# Designing a minibinder for a Rhodobacterales polyketide cyclase family protein

The binder covers a largely nonpolar surface of its target, a polyketide cyclase/dehydrase/lipid transport protein from Rhodobacterales. On one side is a loop bearing phenylalanine, leucine and proline, and on the other a helix rich in aromatic residues. Each side also presents a positive charge. The structures here are computed, so read every effect on binding as a prediction rather than a measurement.

Target sequence: MKTVEIEHDYAVPAERLWALVTDYDALAVVMAGIVSFDGLPEGRTRTGQSFDLMVSLFGKLPPQPYHMEVVLCDDDAMVLRSSEKGAGVKSWEHCLTVTPTAQGSRLTDRIEIDAGWMTPIFARWAKFLYRARHKPRLRILGLDK

Starting binder sequence: MDEEAYRRFERVVEVALREIFPKDGDEGRRREALEAILRVAKDLDEDDFEVFLEMLFFFARSTLRRRRRFRQ

Predicted structure:
Amino acid sequence: MKTVEIEHDYAVPAERLWALVTDYDALAVVMAGIVSFDGLPEGRTRTGQSFDLMVSLFGKLPPQPYHMEVVLCDDDAMVLRSSEKGAGVKSWEHCLTVTPTAQGSRLTDRIEIDAGWMTPIFARWAKFLYRARHKPRLRILGLDK
Amino acid sequence: MDEEAYRRFERVVEVALREIFPKDGDEGRRREALEAILRVAKDLDEDDFEVFLEMLFFFARSTLRRRRRFRQ
């Protein structure tokens, strides 16, 4: 098992960032071109959601089954925790936190990964995927240059 | 990434896509997938490039394993 932690700063209020990162449609948009999703819920993340979906690498490769459970979505604390598995991963435990900063807000993604002997490769993949979300988020928030 | 490394990458991706989509009727799907992959790859740094390749081959092998089960 390996833990990966990624932080990104955004020049918007924390509430604006939280609304973005808890919106399933926004997730589909920020991952477009790298991963496409079929079967995401509509609307916002809520504690207790449990669903299966299909993920397609680059939107063009054969789809893989994936399972997601929302363990906690606390709008007051701005903390989202999910338990996920599939597409080669035995366990993907994700904790997402939004905190205010002097210049706006900070998104912290902490992921604990078990993919057996593939765990080191999936940890590097996680860093790539979560860094890749930053630029599309900047565009949605109107912050890109 | 230099031009020669990029061309080698492109050839490797084409090989992987023939394993993922092996039928003659799949040419259009392979071309679309190649274009999507290269669009992401052109903005990668060298470290991300290596991870990207490893994951592509991992998914290629996963697809082949599923086909073997159905052939049995």

The binder has 72 residues and three helices. Its helix 2 and the end of helix 1 meet the target loop that runs from F58 to P63, while helix 3 reaches both that loop and the target helix carrying I121, F122, R124, W125 and F128. All mutations are in the binder. Each trial is compared with the parent sequence, meaning the best design up to that point.

## The charged rim

Trial 1. E54M is worth a look, because it is predicted to leave binding about where it was. Binder E54, in helix 3, only grazes target I121 and R124, whereas methionine settles against I121. The added nonpolar contact brings no evident benefit, so the parent sequence stays.

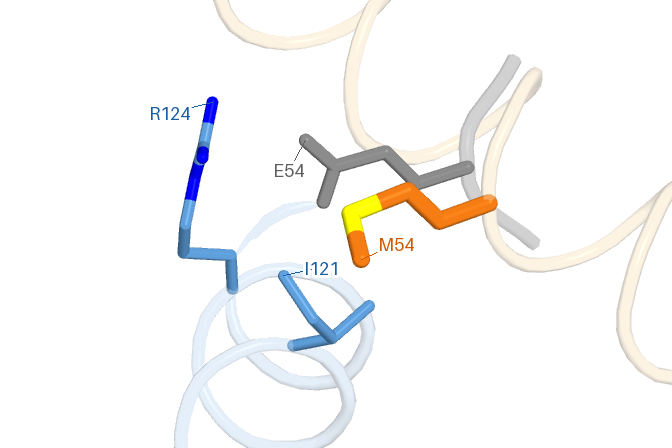
E54M beside target I121 and R124, with the old side chain in gray, the new one in orange and target residues in blue. These views use one predicted model apiece and draw its polar contacts as dashes; some don't hold up in repeat predictions, and the text doesn't count them.

Trial 2 makes E32R, and predicted affinity is maintained. In helix 2, binder E32 lies against target K60 and forms a salt bridge with it. Arginine, positive like the lysine, hardly reaches it. Elsewhere, binder F52 gains target W125 and binder D48 loses target F128. The salt bridge seems dispensable, but with nothing gained, E32 remains.

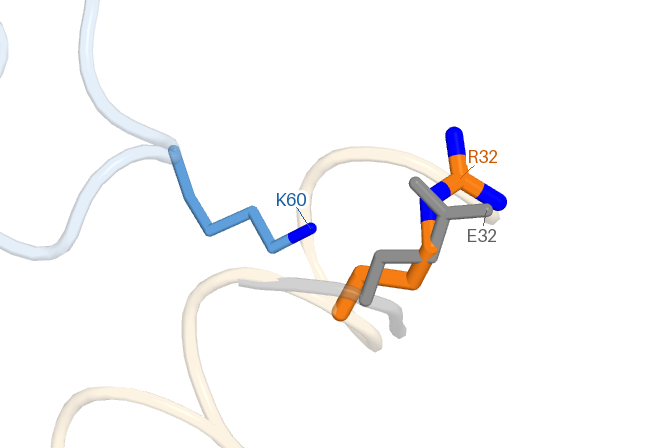
E32R beside target K60.

## The nonpolar center and its neighbors

Trial 3. Versus the parent sequence, F21V with M55V and F58S is predicted to bind far worse, and the model cannot place the binder reliably. Binder F21, in the loop after helix 1, normally covers target L61 and P62. In helix 3, M55 rests on target F122 and W125, and binder F58 on target G88, M118 and F122. Shrinking all three probably removes too much buried surface, though their shares cannot be separated. None is kept.

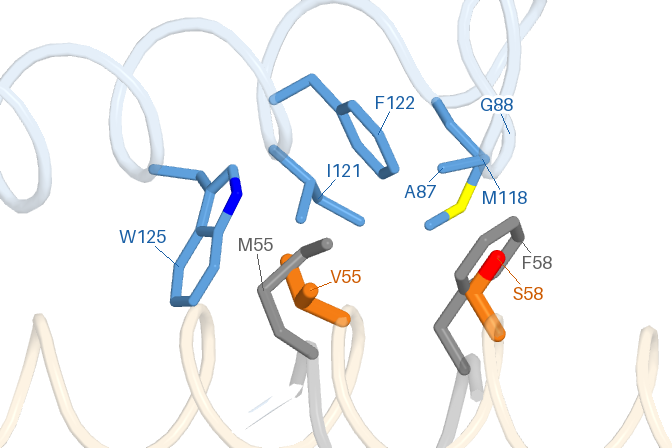
M55V and F58S among target A87, G88, M118, I121, F122 and W125.

Trial 4. F59V merits attention, because it greatly improves predicted binding. The phenylalanine in helix 3 lies against target L57 and Q64, while valine contacts target L61 instead. Binder M55 now reaches target L57, binder V40 reaches target F128, and binder F52 reaches target W125. Binder D48 loses target F128, and binder R66 loses its hydrogen bond to target Q64. The bulky ring may have been keeping its neighbors from seating fully. F59V enters the parent sequence.

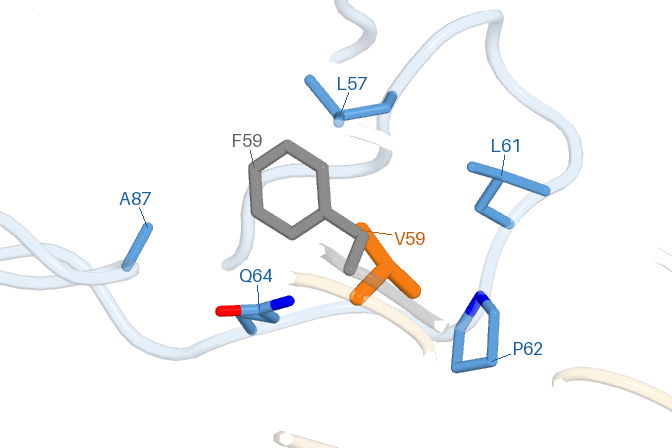
F59V among target L57, L61, P62, Q64 and A87.

Trial 5 combines E32M, V59F and R66F, and predicted affinity drops sharply. M32 still touches target K60 but cannot form a salt bridge. F66, late in helix 3, finds no stable partner where arginine brushed target Q64. F59 returns to target L57 and Q64, and binder M55 again loses L57. Trial 4 isolates the difference at position 59, making the restored ring the likeliest cause. The parent sequence stands.

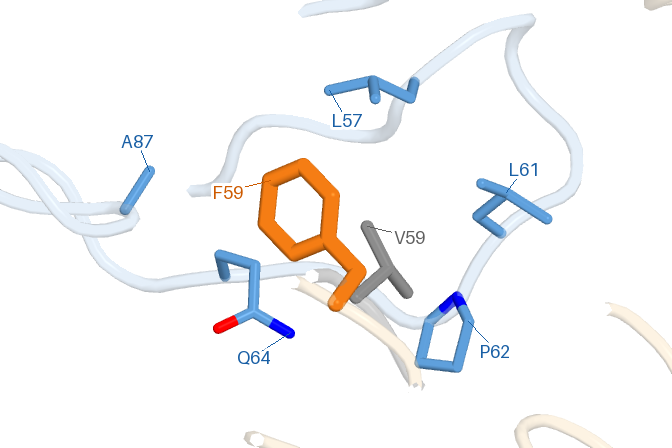
V59F among target L57, L61, P62, Q64 and A87.

Trial 6. Relative to the parent sequence, E50Q with L56Y is expected to bind much more weakly. Both sit in helix 3. Neutral Q50 gives up the salt bridge to target R124, while Y56 presses on target L61, which leucine only skimmed. Binder M55 trades target L57 for I121, binder F52 loses target F128, and binder D47 loses its backbone hydrogen bond to target R124. The lost charge or the larger ring could be shifting the helix, and both are dropped.

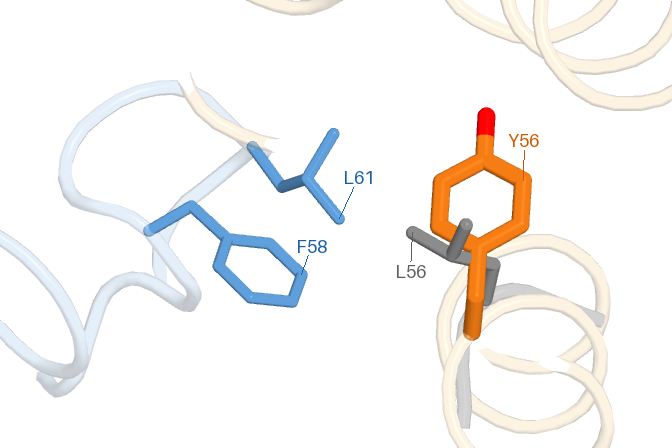
L56Y beside target F58 and L61.

Trial 7. The combination of I37V, D47E and V59Q is of interest, because it impairs predicted binding. V37, in helix 2, keeps isoleucine's contact with target F58, and E47 keeps the backbone hydrogen bond to target R124. Q59 still touches target L61 and adds a hydrogen bond to target Q64, but binder M55 loses target L57. A longer, polar side chain may fit position 59 poorly, although this trial cannot single it out. The set is not adopted.

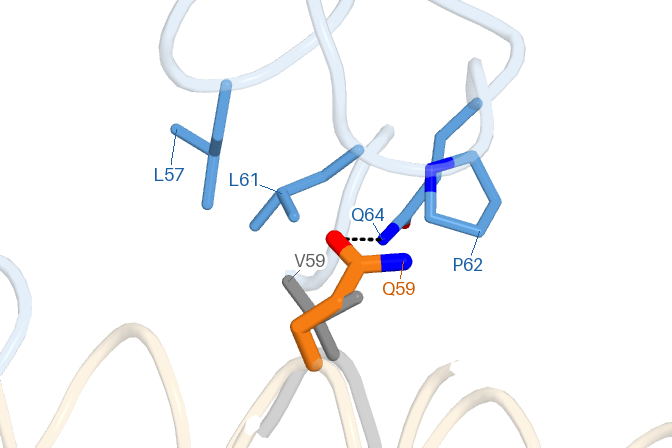
V59Q among target L57, L61, P62 and Q64.

## The flanks of helices 2 and 3

Trial 8 pairs A36M with R61I, and modeled affinity falls steeply. In helix 2, A36 makes only glancing contact with target F58 and K60, whereas methionine extends onto target G33 and F58. In helix 3, isoleucine loses the contact that binder R61 makes with target W117, a ring well suited to arginine's long, flat-ended side chain. New contacts appear, including a salt bridge from binder E54 to target R124, but binder V40 loses target F58 and F128, and binder M55 loses target L57. Crowding at 36 or the loss at 61 could be responsible. Neither mutation is kept.

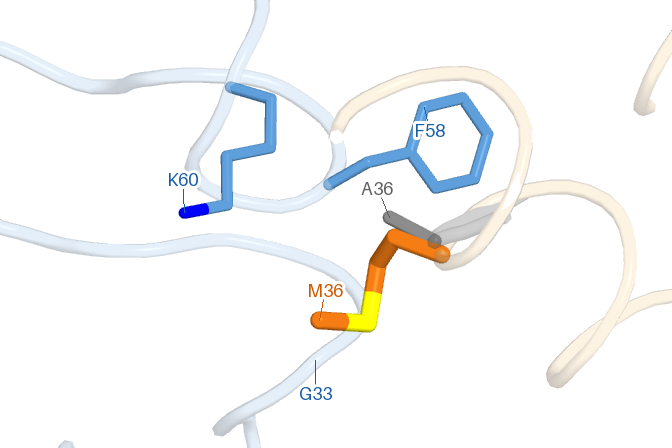
A36M beside target G33, F58 and K60.

Trial 9. Compared with the parent sequence, D47E is predicted to bind about equally well. This residue, near the start of helix 3, hydrogen bonds to target R124 through its backbone, so a longer side chain need not disturb it. D47 stays, and suspicion in trial 7 moves toward the other two mutations.

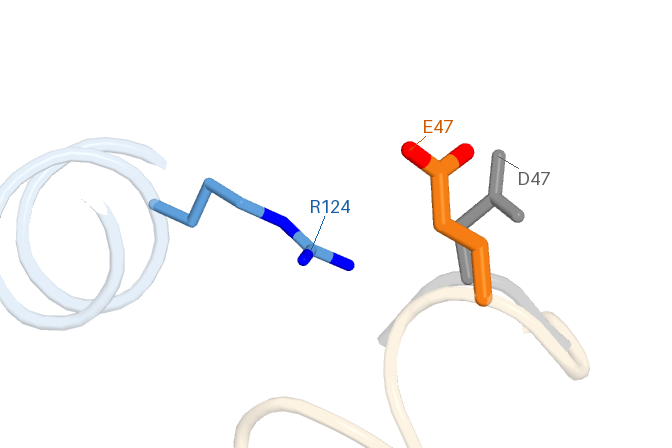
D47E beside target R124.

Trial 10. V40I, M55I and S62Q are worth examining, because together they scarcely move predicted binding. I40, in helix 2, meets the same target I34, F58 and F128 as valine. I55 holds target F122 and W125 while exchanging L57 for I121, so losing L57 is not always costly. Neither serine nor glutamine at binder position 62 has a lasting contact. Similar nonpolar residues appear acceptable at 40 and 55, and the parent sequence is unchanged.

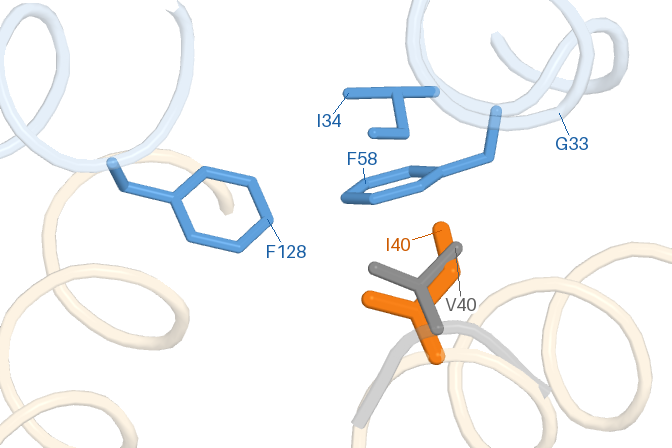
V40I among target G33, I34, F58 and F128.

## Where the binder meets the target's helix and loop

Trial 11 introduces V51L and T63Q, both in helix 3, and predicted affinity improves. Leucine lies on target R124 and W125 as valine did, perhaps covering them more fully. Q63 reaches target P62, where threonine had no consistent partner. Either could account for the gain, which comes even though binder E50 loses its salt bridge to target R124. Both join the parent sequence.

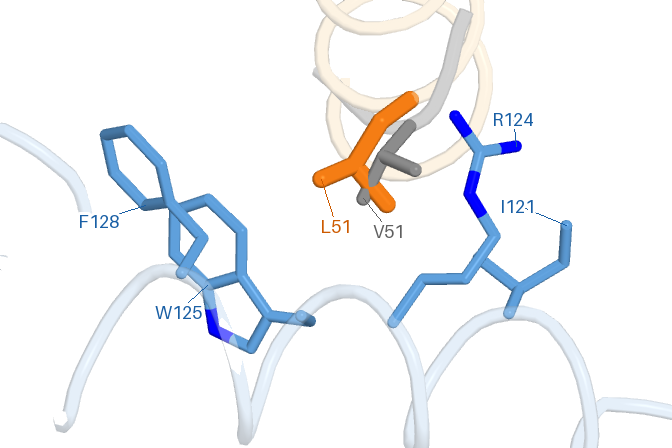
V51L among target I121, R124, W125 and F128.

Trial 12. Against the parent sequence, F21K with L51Y and E54P is predicted to bind far worse, with no dependable binding arrangement. Lysine brings a charge where binder F21 covers target L61 and P62. Tyrosine adds bulk where L51 meets target R124 and W125. Proline, replacing the glutamate beside target I121, tends to break helices. Any of these could be enough, and all are discarded.

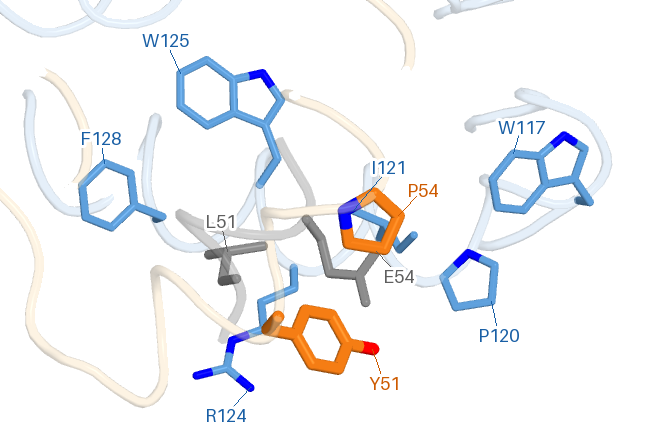
L51Y and E54P near target W117, P120, I121, R124, W125 and F128.

Trial 13. A33L with E50Q deserves a look, because the pair severely weakens predicted binding and leaves the binder's position uncertain. In the parent sequence, A33 of helix 2 just brushes target K60 and L61, and E50 just brushes target R124. Leucine may not fit so close to the loop. However, E50Q also appears in trial 6, so the charge could matter even without a steady salt bridge. Neither goes forward.

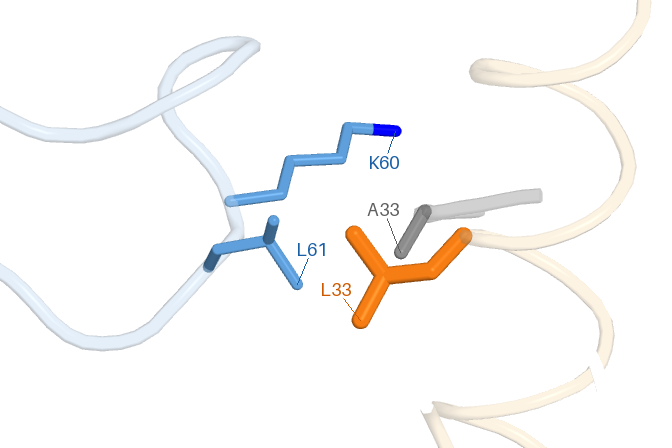
A33L beside target K60 and L61.

Trial 14 makes I37K, R61K and R66L, and expected affinity is much lower, again without a trustworthy model of the complex. Lysine replaces the isoleucine lying on target F58, putting a charge by an aromatic patch. The other two mutations remove the binder arginines that rest on target W117 and graze target P63. The charge at 37 is a plausible cause but is not isolated. The parent sequence stays.

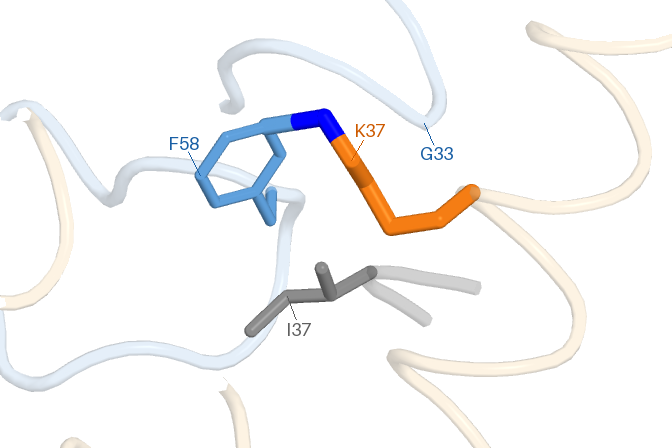
I37K beside target G33 and F58.

## Around target K60, I121 and F58

Trial 15. Versus the parent sequence, E32N with Q63I is predicted to bind worse. N32 touches target K60 without a salt bridge, I63 largely withdraws from target P62, and binder V40 loses target F128. Since trial 2 loses the same salt bridge at no clear cost, position 63 is the stronger suspect, though asparagine could have its own penalty. The pair is not kept.

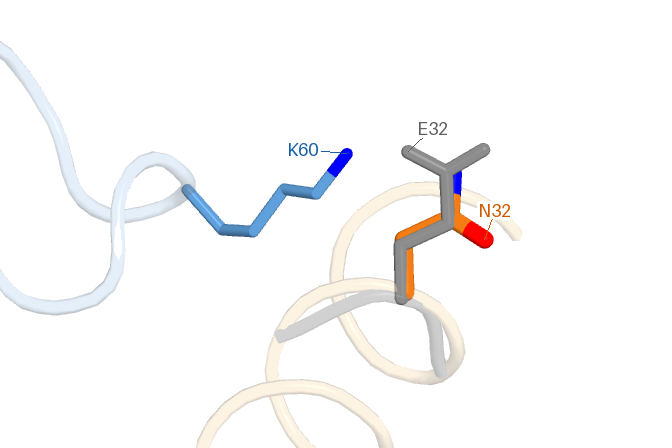
E32N beside target K60.

Trial 16. E54D is worth noting, because it leaves predicted binding essentially unchanged. Aspartate touches target I121, as glutamate does in this parent sequence. Together with trial 1, this suggests that neither length nor charge matters much at this edge position. E54 remains.

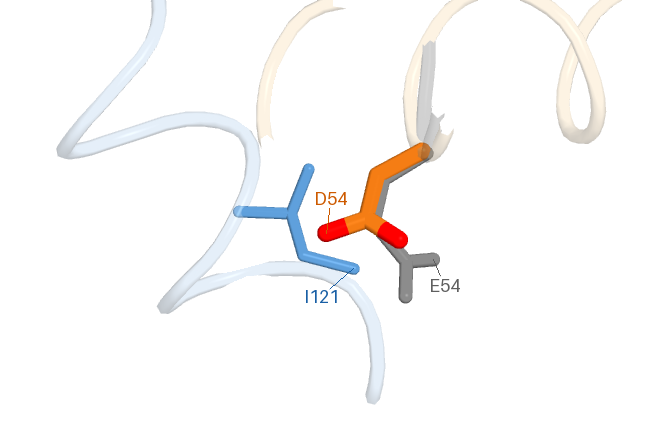
E54D beside target I121.

Trial 17 pairs E32Q with D47I, and predicted affinity holds steady. Q32 stays against target K60 without the salt bridge, and I47 preserves the backbone hydrogen bond to target R124. Neither acidic group appears essential, but the parent sequence is retained.

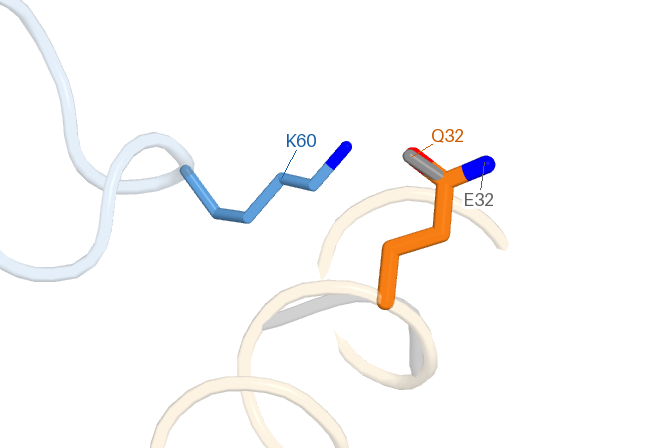
E32Q beside target K60.

Trial 18. Next to the parent sequence, I37L is expected to bind far worse. Leucine still contacts target F58, and binder L51 even gains target F128, so the contacts do not explain the drop. Isoleucine branches nearer the backbone than leucine does, and that shape may suit the space beside the target's ring. I37L is dropped.

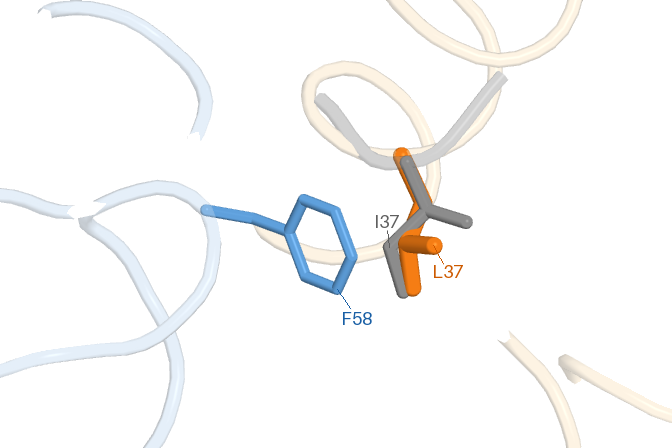
I37L beside target F58.

Trial 19. I37V, L44A and S62V merit a look, because together they improve predicted binding. V37 keeps both the branching near the backbone and the contact with target F58. A44, in the loop before helix 3, gives up leucine's contact with target F128, which binder L51 now reaches. V62 rests on target Q64, which serine only skimmed. Binder A36 gains target K60 and binder L56 gains target L61, while binder E32 stops lying against K60 but keeps its salt bridge. The benefit cannot be assigned to one mutation, and all three are carried forward.

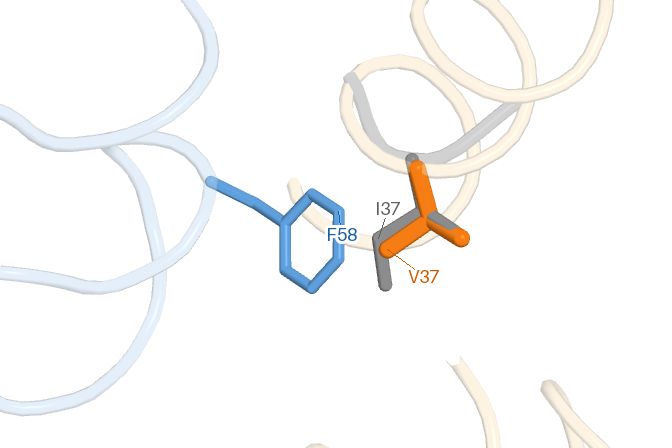
I37V beside target F58.

## The resulting complex

The design from trial 19 is the best overall. It carries I37V, L44A, V51L, F59V, S62V and T63Q, has a confidently modeled interface, and is predicted to bind far better than the starting binder.

Final binder sequence: MDEEAYRRFERVVEVALREIFPKDGDEGRRREALEAVLRVAKDADEDDFELFLEMLFFVARVQLRRRRRFRQ

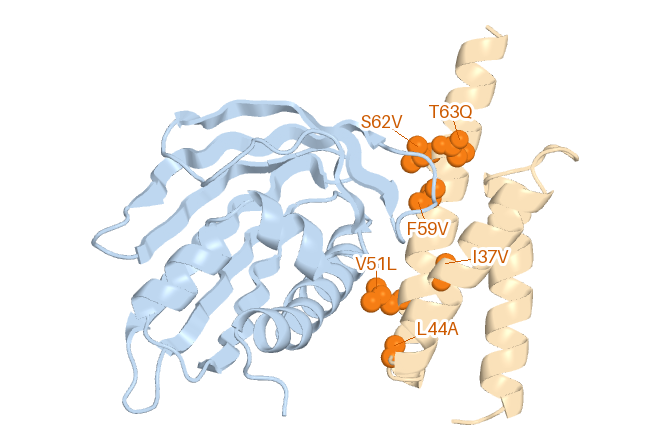
The whole final complex, with the target in pale blue, the binder in pale orange and side chains that differ from the start as orange spheres.

## What this target wants from a binder

The predictions favor closely fitted nonpolar contact on both sides of the site. Binder V37, V40 and F52 surround target F58, while binder I20 and F21 cover target L61 and P62. Binder L51, F52 and M55 line the aromatic face of the target helix, and binder F58 lies against target A87, G88, M118 and F122. The case for keeping large nonpolar residues at binder positions 21 and 58 rests on their contacts and on combined mutations.

The clearest single-position preferences are valine over phenylalanine at binder position 59 and isoleucine over leucine at 37, where valine also appears in the best design. Leucine at 51, valine at 62 and glutamine at 63 are favored as members of groups.

The rim is more permissive. Binder position 54 accepts acidic or nonpolar residues, 47 works through its backbone, and 32 can do without its salt bridge to target K60.

The predictions argue against an aromatic ring at 59 and leucine at 37. Less certainly, they disfavor added bulk at 33, 36 and 56, lysine on the nonpolar patches, proline within helix 3, and replacing binder E50 or R61. An extra contact or hydrogen bond is not enough by itself, and shape appears to matter more at the center of this site.